# Shaping a nanobody against an anti-sigma factor antagonist

A serine at the very start of a helix was the most distinctive residue of this site, offering both its hydroxyl and its backbone for hydrogen bonding. It belonged to the target, an anti-anti-sigma regulatory factor (an antagonist of an anti-sigma factor), and the binder was a nanobody of 119 residues. All structures and outcomes here came from computational prediction rather than measurement, and real binding may differ.

Target sequence: MATADFKHLEVSMVKEVAVVEIVSKDLRGPDLALELGAELTTVAGQEWAKQLLLNFRHVRFLSSTGFAVLAKLLNDAKATGQEVKLCELDPDVRIGADIIGLSKYVDIHDHESAALKAFKD

Starting nanobody: QVQLVESGGGLVQAGGSLRLSCAASGITGVILFMGWYRQAPGKERELVAGIDGFDGDTYYADSVKGRFTISRDNAKNTVYLQMNSLKPEDTAVYYCAALIFPGLDYEYWGQGTQVTVSS

This is the structural model for those sequences.
Amino acid sequence: MATADFKHLEVSMVKEVAVVEIVSKDLRGPDLALELGAELTTVAGQEWAKQLLLNFRHVRFLSSTGFAVLAKLLNDAKATGQEVKLCELDPDVRIGADIIGLSKYVDIHDHESAALKAFKD
Amino acid sequence: QVQLVESGGGLVQAGGSLRLSCAASGITGVILFMGWYRQAPGKERELVAGIDGFDGDTYYADSVKGRFTISRDNAKNTVYLQMNSLKPEDTAVYYCAALIFPGLDYEYWGQGTQVTVSS
């Protein structure tokens, strides 16, 4: 797997799952959302990224435009059959996800290990 | 269907003011972001000002800070752009934009309104 010079992401493989760690703590405003979205689009376009796990352990704040980026990722993934899950959301970030109804759209797990086991073989 | 309708554009002399309005209708989801973009001839579309749907934080392009003010009337799903101290460089088509989840297109755009600032 080729390592990219991402600003907001670190990507690794655990078996067939691309684990995408979002390393930015505060994702505020449309400029940061655009940067995050471009990086996620790059990862989601890779042949090895059929199963994506987004890990939010470092994210303390995600603005509504950041959630819009996630919503677009999930919508695109549904169209191509790509499997996406989220894990380790800060309680405040989880509240935002619940408010917009995102949690009805995607599996959200408390721990990365549980999320990894939930992907289809 | 979601519709964004802009109004308030026109021709104005440098130093003058305009107030743009954008009314959103047909919304069946949550508005995550509303704002104004502009595109001058031969240039890329750029964000001018925006409002976050959660906390109401406002964002401005450096070129308009101190001169433009964005505001929102949540009860009417309407955003306004008060444009003061207008310069010829502000001449562009101004587009209202919204990010709405869930939705078919998710990103929604108005038709645009021309703002022309004469020197």
């Amino acid at each position: 797997m080729a390592t990219a010079d991402f600003k907001h992401l670190e990507v690794s493989m655990v078996k067939e799952v691309a684990v995408v760690e979002i390393v930015s703590k505060d994702l505020r405003g449309p400029d940061l959302a655009l940067e995050l979205g471009a990086e996620l689009t790059t990862v989601a376009g890779q042949e090895w990224a059929k199963q994506l796990l987004l890990n939010f352990r470092h994210v303390r704040f995600l603005s509504s435009t950041g959630f819009a980026v996630l919503a677009k990722l999930l919508n695109d993934a549904k169209a191509t059959g790509q499997e996406v899950k989220l894990c380790e959301l800060d309680p405040d970030v989880r509240i935002g996800a619940d408010i917009i109804g995102l949690s009805k759209y995607v599996d959200i797990h408390d721990h990365e290990s549980a999320a990894l086991k939930a992907f289809k073989d | 269907q979601v519709q964004l309708v802009e109004s308030g554009g026109g021709l104005v002399q440098a130093g003058g003011s305009l107030r743009l309005s954008c009314a959103a209708s047909g919304i069946t989801g949550v508005i995550l972001f509303m704002g104004w973009y502009r595109q001058a001839p031969g240039k890329e579309r750029e964000l001018v000002a925006g409002i976050d749907g959660f906390d109401g934080d406002t964002y401005y392009a450096d070129s308009v800070k101190g001169r433009f003010t964005i505001s929102r009337d949540n009860a009417k799903n309407t955003v306004y752009l008060q444009m003061n101290s207008l310069k010829p460089e502000d001449t562009a088509v101004y587009y209202c934009a919204a990010l709405i989840f869930p939705g078919l297109d998710y990103e929604y755009w108005g038709q645009g309104t021309q703002v022309t600032v004469s020197s």

Numbering runs sequentially along each chain, not by an antibody scheme. The serine was the target's S64, flanked by S63 and T65. Its helix continued through F67, A68, A71, K72 and N75. The target's G29 and P30 formed a further patch, and I100, L102 and Y105 supplied a largely hydrophobic surface.

At the start, the binder's L32 in CDR1 and D52 and G53 in CDR2 hydrogen-bonded to S64. Its F33, L47 and Y59 rested against the target's P30, while F101 in CDR3 lay on the hydrophobic surface. Each step edited the best design so far, called the parent.

## 1. F54->L

In the F54->L variant, the predicted bond with the target was stronger than in the parent. The CDR2 phenylalanine had touched the target's S63, S64, F67, G96 and I100. Leucine gave up S63 and G96 but kept the rest, including the hydrophobic F67 and I100. A smaller nonpolar side chain may simply have fitted this space more comfortably. The edit was carried forward.

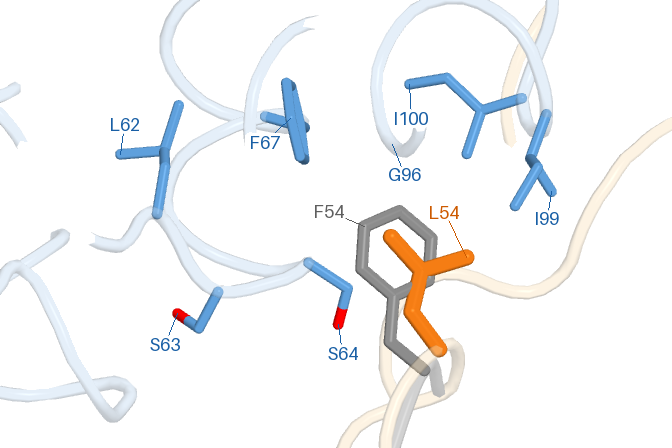
F54->L beside the target's S64, F67 and I100, with the old side chain in gray, the new one in orange and target residues in blue. Here and below, any dashes link polar atoms that lie close in one sampled model; some don't hold up in repeat predictions, and the text doesn't count them.

## 2. Y59->K

For Y59->K, the model expected binding to fall. This CDR2 tyrosine had lain against the target's G29 and P30 and hydrogen-bonded to the G29 backbone. Lysine touched P30 and D31 but lost that bond. The binder's D52 gained hydrogen bonds to the target's S63 and T65, while V30, L47 and L54 each lost hydrophobic packing. A flexible, charged chain was probably a poor substitute for a flat ring against proline, and Y59 stayed.

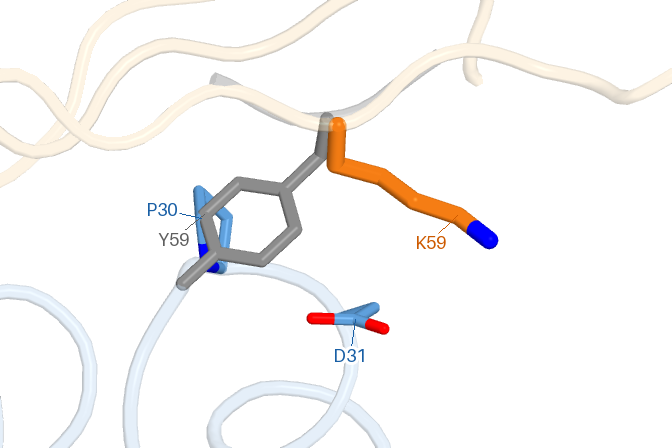
Y59->K near the target's P30 and D31, with the old binder laid onto the new pose.

## 3. P102->W

Against the parent, the P102->W variant lost on predicted affinity. The CDR3 proline had rested on the target's Y105, whereas tryptophan found no lasting partner. The loop's contacts shifted: the binder's F101 reached the target's G101 and its L104 reached N75, but its Y106 left A71 and N75. The large ring apparently disturbed the loop without adding packing of its own. The edit was dropped.

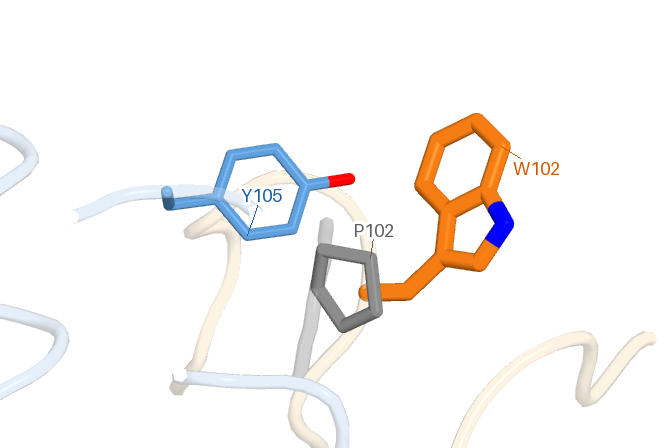
P102->W shown with the target's Y105.

## 4. L104->R

In terms of modelled binding, L104->R was an improvement over the parent. Neither side chain at this CDR3 position touched the target consistently. Nearby, the binder's Y106 left the target's N75 and settled against A68, hydrogen-bonding to its backbone. An exposed position generally suits a polar residue better than leucine, but the contacts offered no direct explanation. R104 joined the parent.

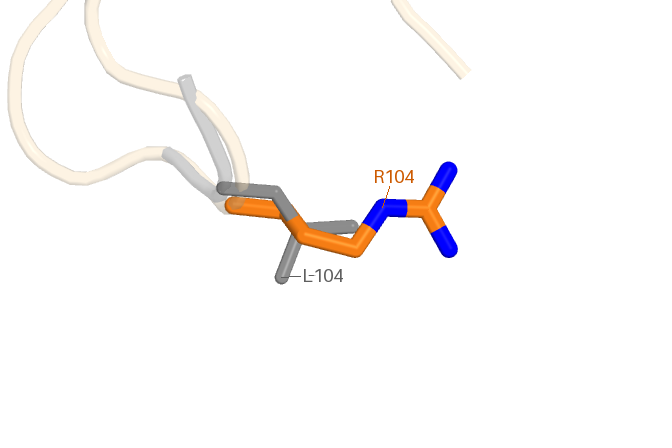
L104->R, with no target residue close enough to be drawn.

## 5. D52->E

Carrying D52->E, the binder was predicted to be no different in strength from the parent. The CDR2 aspartate had hydrogen-bonded to the side chain and backbone of the target's S64. The longer glutamate reached the hydroxyls of S63, S64 and T65 and the backbone of S64 and T65, although the binder's F33 lost its contact with T65.

A carboxylate suits the start of a helix, where backbone NH groups lack partners. Either acid could apparently fill that role, and a wider network did not by itself improve the prediction. The parent kept D52.

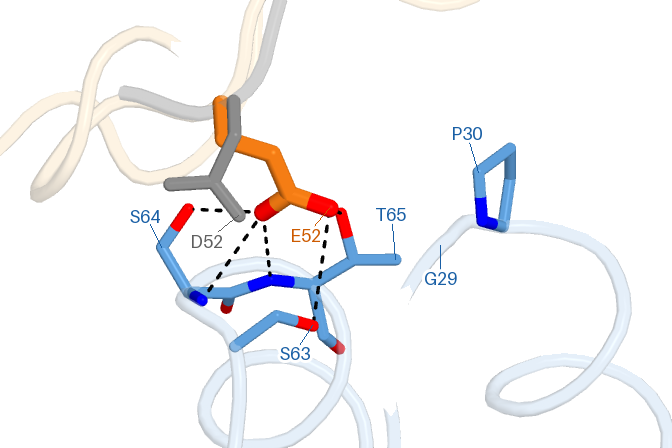
D52->E among the target's G29, P30, S63, S64 and T65.

## 6. G53->N

In the G53->N variant, the computed bond with the target was far weaker than in the parent. The CDR2 glycine had hydrogen-bonded through its backbone to the target's S64, which asparagine only grazed. The binder's Y106 also lost its bond to the backbone of the target's A68. Glycine permits close approach and unusual backbone angles, and either could have been needed here. G53 was retained.

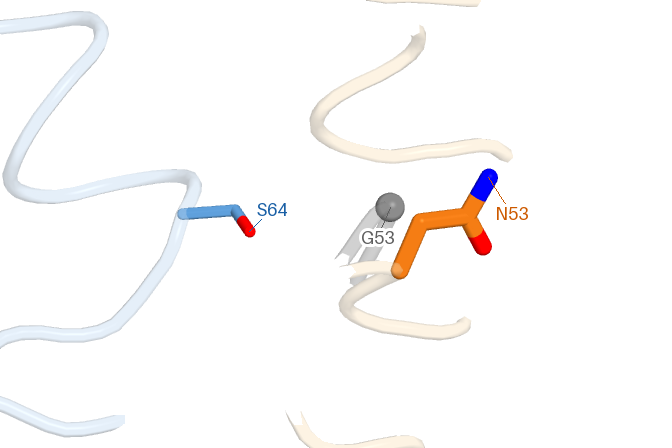
G53->N next to the target's S64.

## 7. L54->N

For L54->N, the model expected binding to drop. Leucine had packed against the target's S64, F67 and I100, while asparagine made only a backbone hydrogen bond to S64. The binder's L32 and D52 gained bonds to the target's T65 and S63, respectively, but V30 and L47 lost packing and Y59 lost its bond to the target's G29. Together with step 1, this suggested that position 54 needed a nonpolar side chain, for which added polar contacts did not compensate. Leucine stayed.

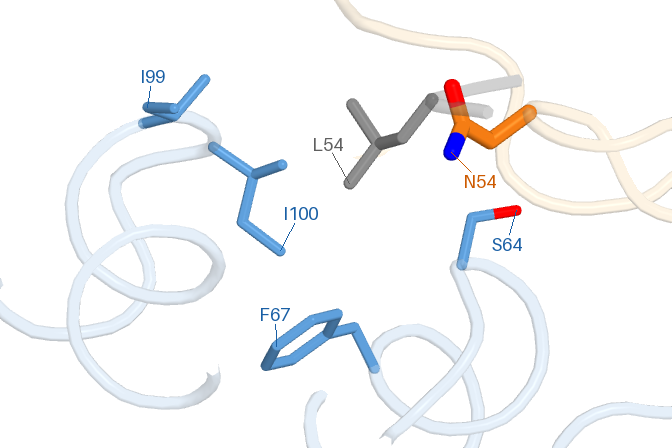
L54->N facing the target's S64, F67, I99 and I100.

## 8. D105->L

Against the parent, the D105->L variant won on predicted affinity. The CDR3 aspartate had made no stable contact. Leucine lay against the target's A68 and A71, and its backbone hydrogen-bonded to N75. In exchange, the binder's L99 and Y106 lost packing and a hydrogen bond, respectively, at A68, and its P102 slipped off the target's Y105. Alanines leave a shallow nonpolar surface on a helix, which leucine could plausibly cover far more easily than a charged group could. The edit was kept.

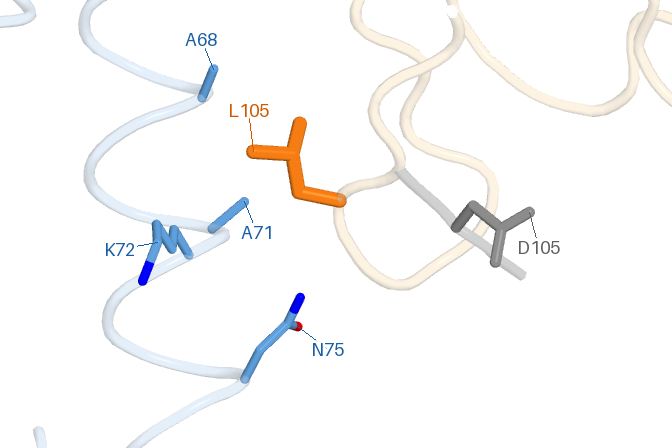
D105->L along the target's A68, A71, K72 and N75, with the old binder laid onto the new pose.

## 9. M34->T and L99->Q

In terms of expected binding, M34->T with L99->Q was an advance on the parent. Position 34 in CDR1 made no regular target contact before or after, and position 99 in CDR3 only brushed the target's A68 in both forms. The binder's L105 gained packing against the target's K72. The benefit may have been indirect, but these contacts did little to explain it, and neither edit could be credited alone. Both were carried forward.

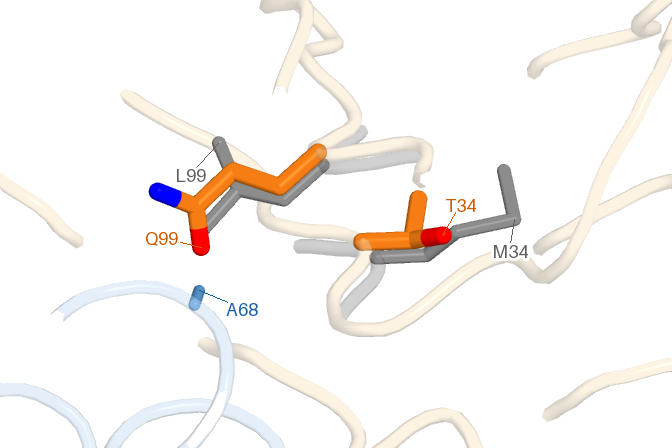
L99->Q and M34->T, shown with the target's A68.

## 10. D52->E, L54->I and Y59->G

Carrying D52->E, L54->I and Y59->G, the nanobody was probably a much weaker binder than the parent, according to the model. No reliable placement emerged, so the new contacts could not be read. In the parent, these CDR2 residues had bonded to the target's S64, packed on I100 and covered G29 and P30, respectively. Glutamate alone had been neutral in step 5, which cast suspicion on the missing tyrosine ring or the branched isoleucine without separating them. All three edits were discarded.

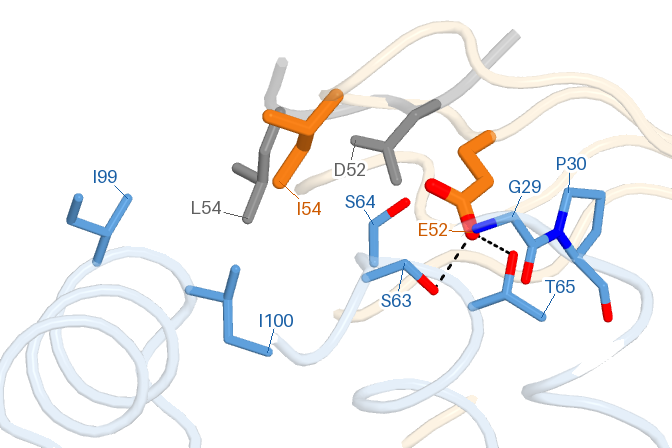
D52->E and L54->I with the target's G29, P30, S63, S64, T65, I99 and I100.

## 11. G53->L, F101->Y and G103->D

In the variant with G53->L, F101->Y and G103->D, the predicted bond with the target was far weaker than in the parent. The model could not settle on a trustworthy complex. Previously, the binder's G53 had bonded to the target's S64, its F101 had covered the target's A71, I100, L102 and Y105, and its G103 had skimmed that same tyrosine. Given step 6, losing G53 might have been enough, although a hydroxyl or a charge near the hydrophobic surface could also have hurt. The parent was unchanged.

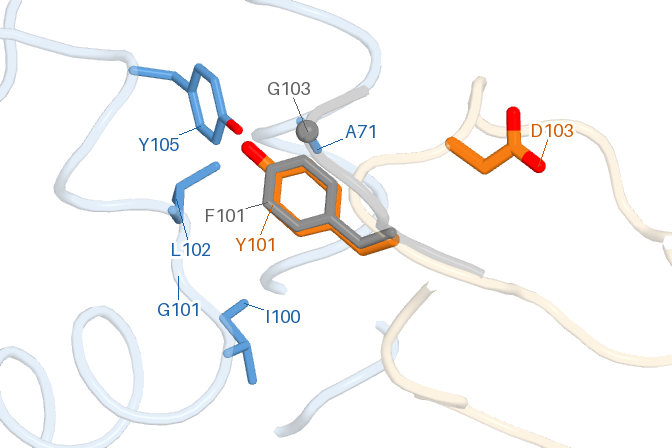
F101->Y and G103->D near the target's A71, I100, G101, L102 and Y105.

## 12. D52->A

For D52->A, the model expected binding to fall sharply. Aspartate had hydrogen-bonded to the side chain and backbone of the target's S64, which a methyl group cannot do, and the variant had no dependable pose. Because this edit came alone, it gave good grounds to infer that the carboxylate anchored the binder at the start of the helix. The edit was rejected.

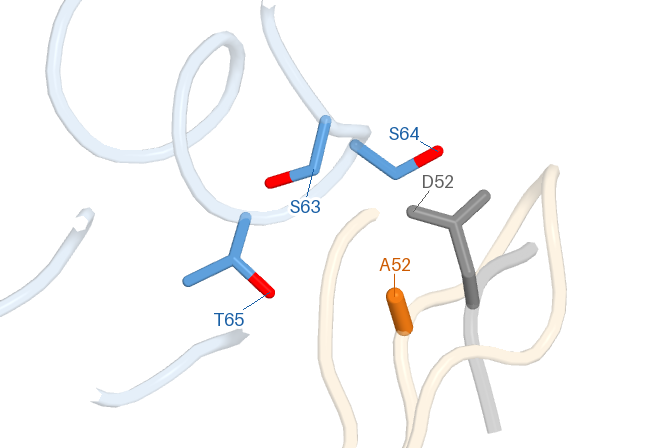
D52->A opposite the target's S63, S64 and T65.

## 13. R104->Q

Against the parent, the R104->Q variant tied on predicted affinity. By now the binder's R104 was resting against the target's N75, and glutamine did the same. A positive charge therefore seemed unnecessary, with a long polar side chain serving equally well. The parent kept arginine.

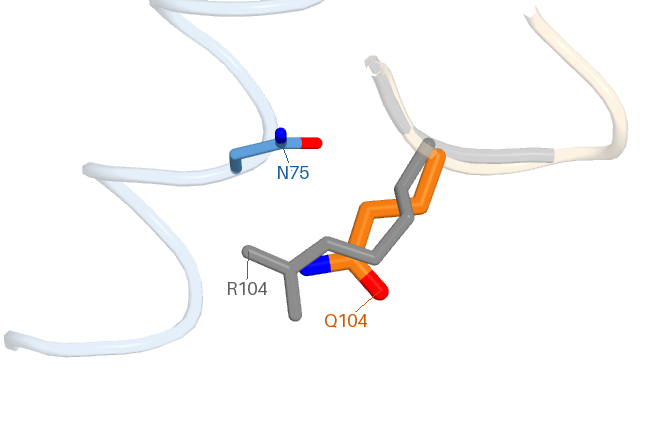
R104->Q beside the target's N75.

## 14. G53->V

In terms of modelled binding, G53->V was a long way backward from the parent. Like asparagine, valine lost the backbone hydrogen bond and scarcely reached the target's S64. The binder's F101, R104 and L105 also lost packing on the target's I100, N75 and A68, respectively, despite new contacts from D52, Q99 and P102. Since polar and nonpolar replacements both fared badly, the likely problem was having a side chain at all. Glycine remained.

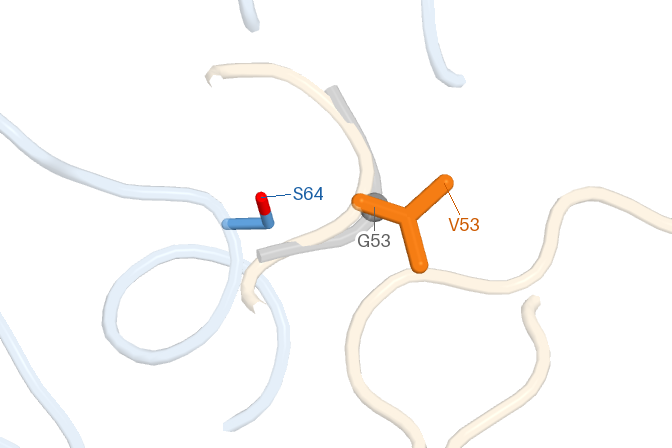
G53->V next to the target's S64.

## 15. L105->D

Carrying L105->D, the nanobody was predicted to be a far weaker binder than the parent. This reversal of step 8 removed leucine's packing on the target's A68, A71 and K72 and its backbone bond to N75, and aspartate held no contact in their place. The binder's Q99, P102 and Y106 picked up some packing, but D52 and R104 lost some, and Y59 lost its bond to the target's G29. This supported the idea that the helix face preferred nonpolar cover, even with a lysine nearby. L105 was retained.

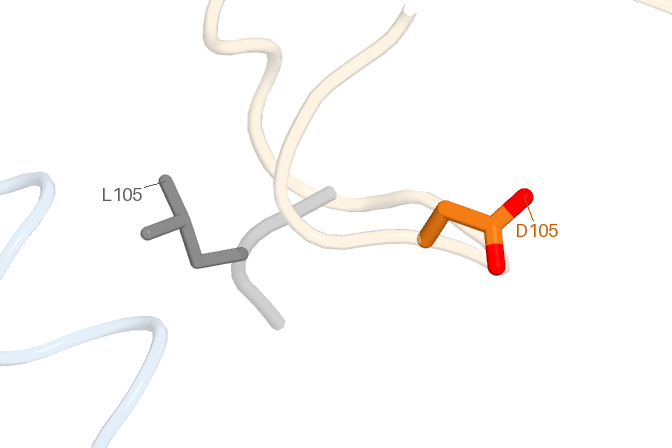
L105->D, with the old binder laid onto the new pose and no target residue close enough to be drawn.

## 16. L32->H, D52->N and G53->N

In the variant with L32->H, D52->N and G53->N, the computed bond with the target was much weaker than in the parent. Its position on the target was too uncertain to interpret. All three original residues had hydrogen-bonded to the target's S64, and L32 had also packed against A68 and I100. G53->N had already been very costly alone, so little could be learned about the histidine or the loss of charge at position 52. None of the edits was kept.

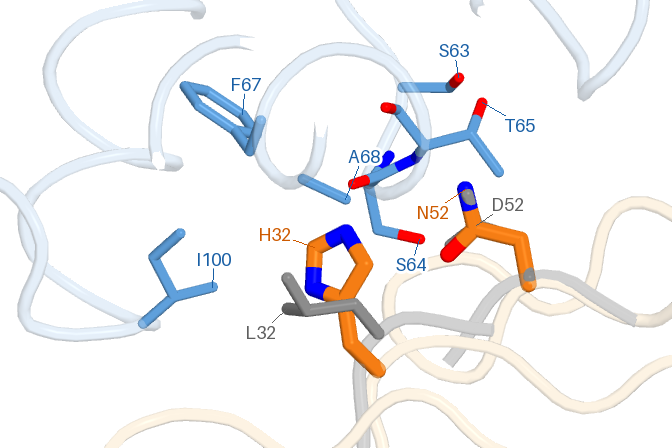
D52->N and L32->H near the target's S63, S64, T65, F67, A68 and I100, with the variant laid onto the earlier design's pose.

## 17. V30->I, D52->E and P102->G

For V30->I, D52->E and P102->G together, the model expected binding to rise. In CDR1, isoleucine preserved valine's contact with the target's I100. Glutamate extended aspartate's hydrogen bonding from the target's S64 to S63, T65 and the backbone of G29. In CDR3, glycine gave up proline's faint touch on the target's Y105, and the binder's L105 lost its backbone bond to N75.

Fuller packing, a broader polar network or a freer loop could each have helped. Glutamate alone had only tied in an earlier parent, so no single edit could claim the gain. All three were kept.

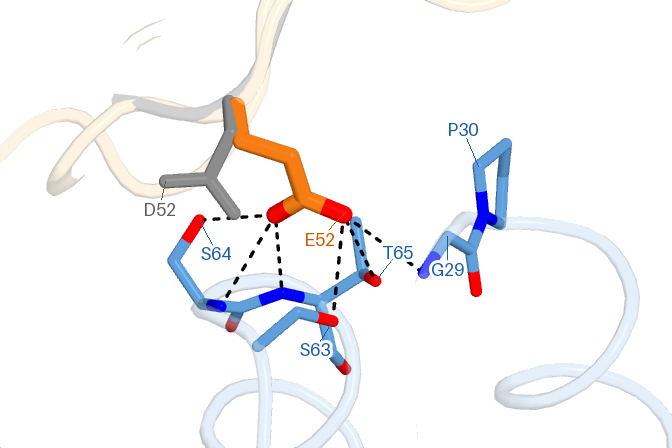
D52->E with the target's G29, P30, S63, S64 and T65.

## The resulting design

Step 17 gave the best design overall, with a confidently modelled interface and predicted binding far better than at the start. It carried V30->I, M34->T, D52->E, F54->L, L99->Q, P102->G, L104->R and D105->L.

Final nanobody: QVQLVESGGGLVQAGGSLRLSCAASGITGIILFTGWYRQAPGKERELVAGIEGLDGDTYYADSVKGRFTISRDNAKNTVYLQMNSLKPEDTAVYYCAAQIFGGRLYEYWGQGTQVTVSS

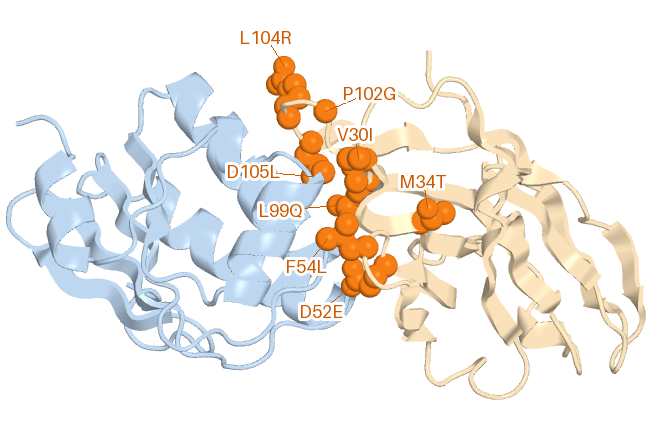
The whole final complex, with the target in pale blue, the binder in pale orange and the side chains that differ from the start as orange spheres.

## What this target wants from a binder

The predictions favored a polar anchor at the target's S63, S64 and T65. The binder supplied it through aspartate or glutamate at position 52, with glycine at 53 and L32 offering backbone hydrogen bonds to S64.

Around that anchor, they favored nonpolar packing: the binder's L54 against the target's F67 and I100, its L105 against A68, and its Y59 over G29 and P30. Arginine or glutamine served equally at binder position 104, beside the target's N75. The binder's L32, F33, L47 and F101 also packed in the final interface, as did I30, though none was tested alone.

The predictions argued against a side chain at binder position 53, alanine at 52, asparagine at 54, lysine at 59, tryptophan at 102 and aspartate at 105. Extra hydrogen bonds were not enough when they came at the expense of the surrounding hydrophobic packing.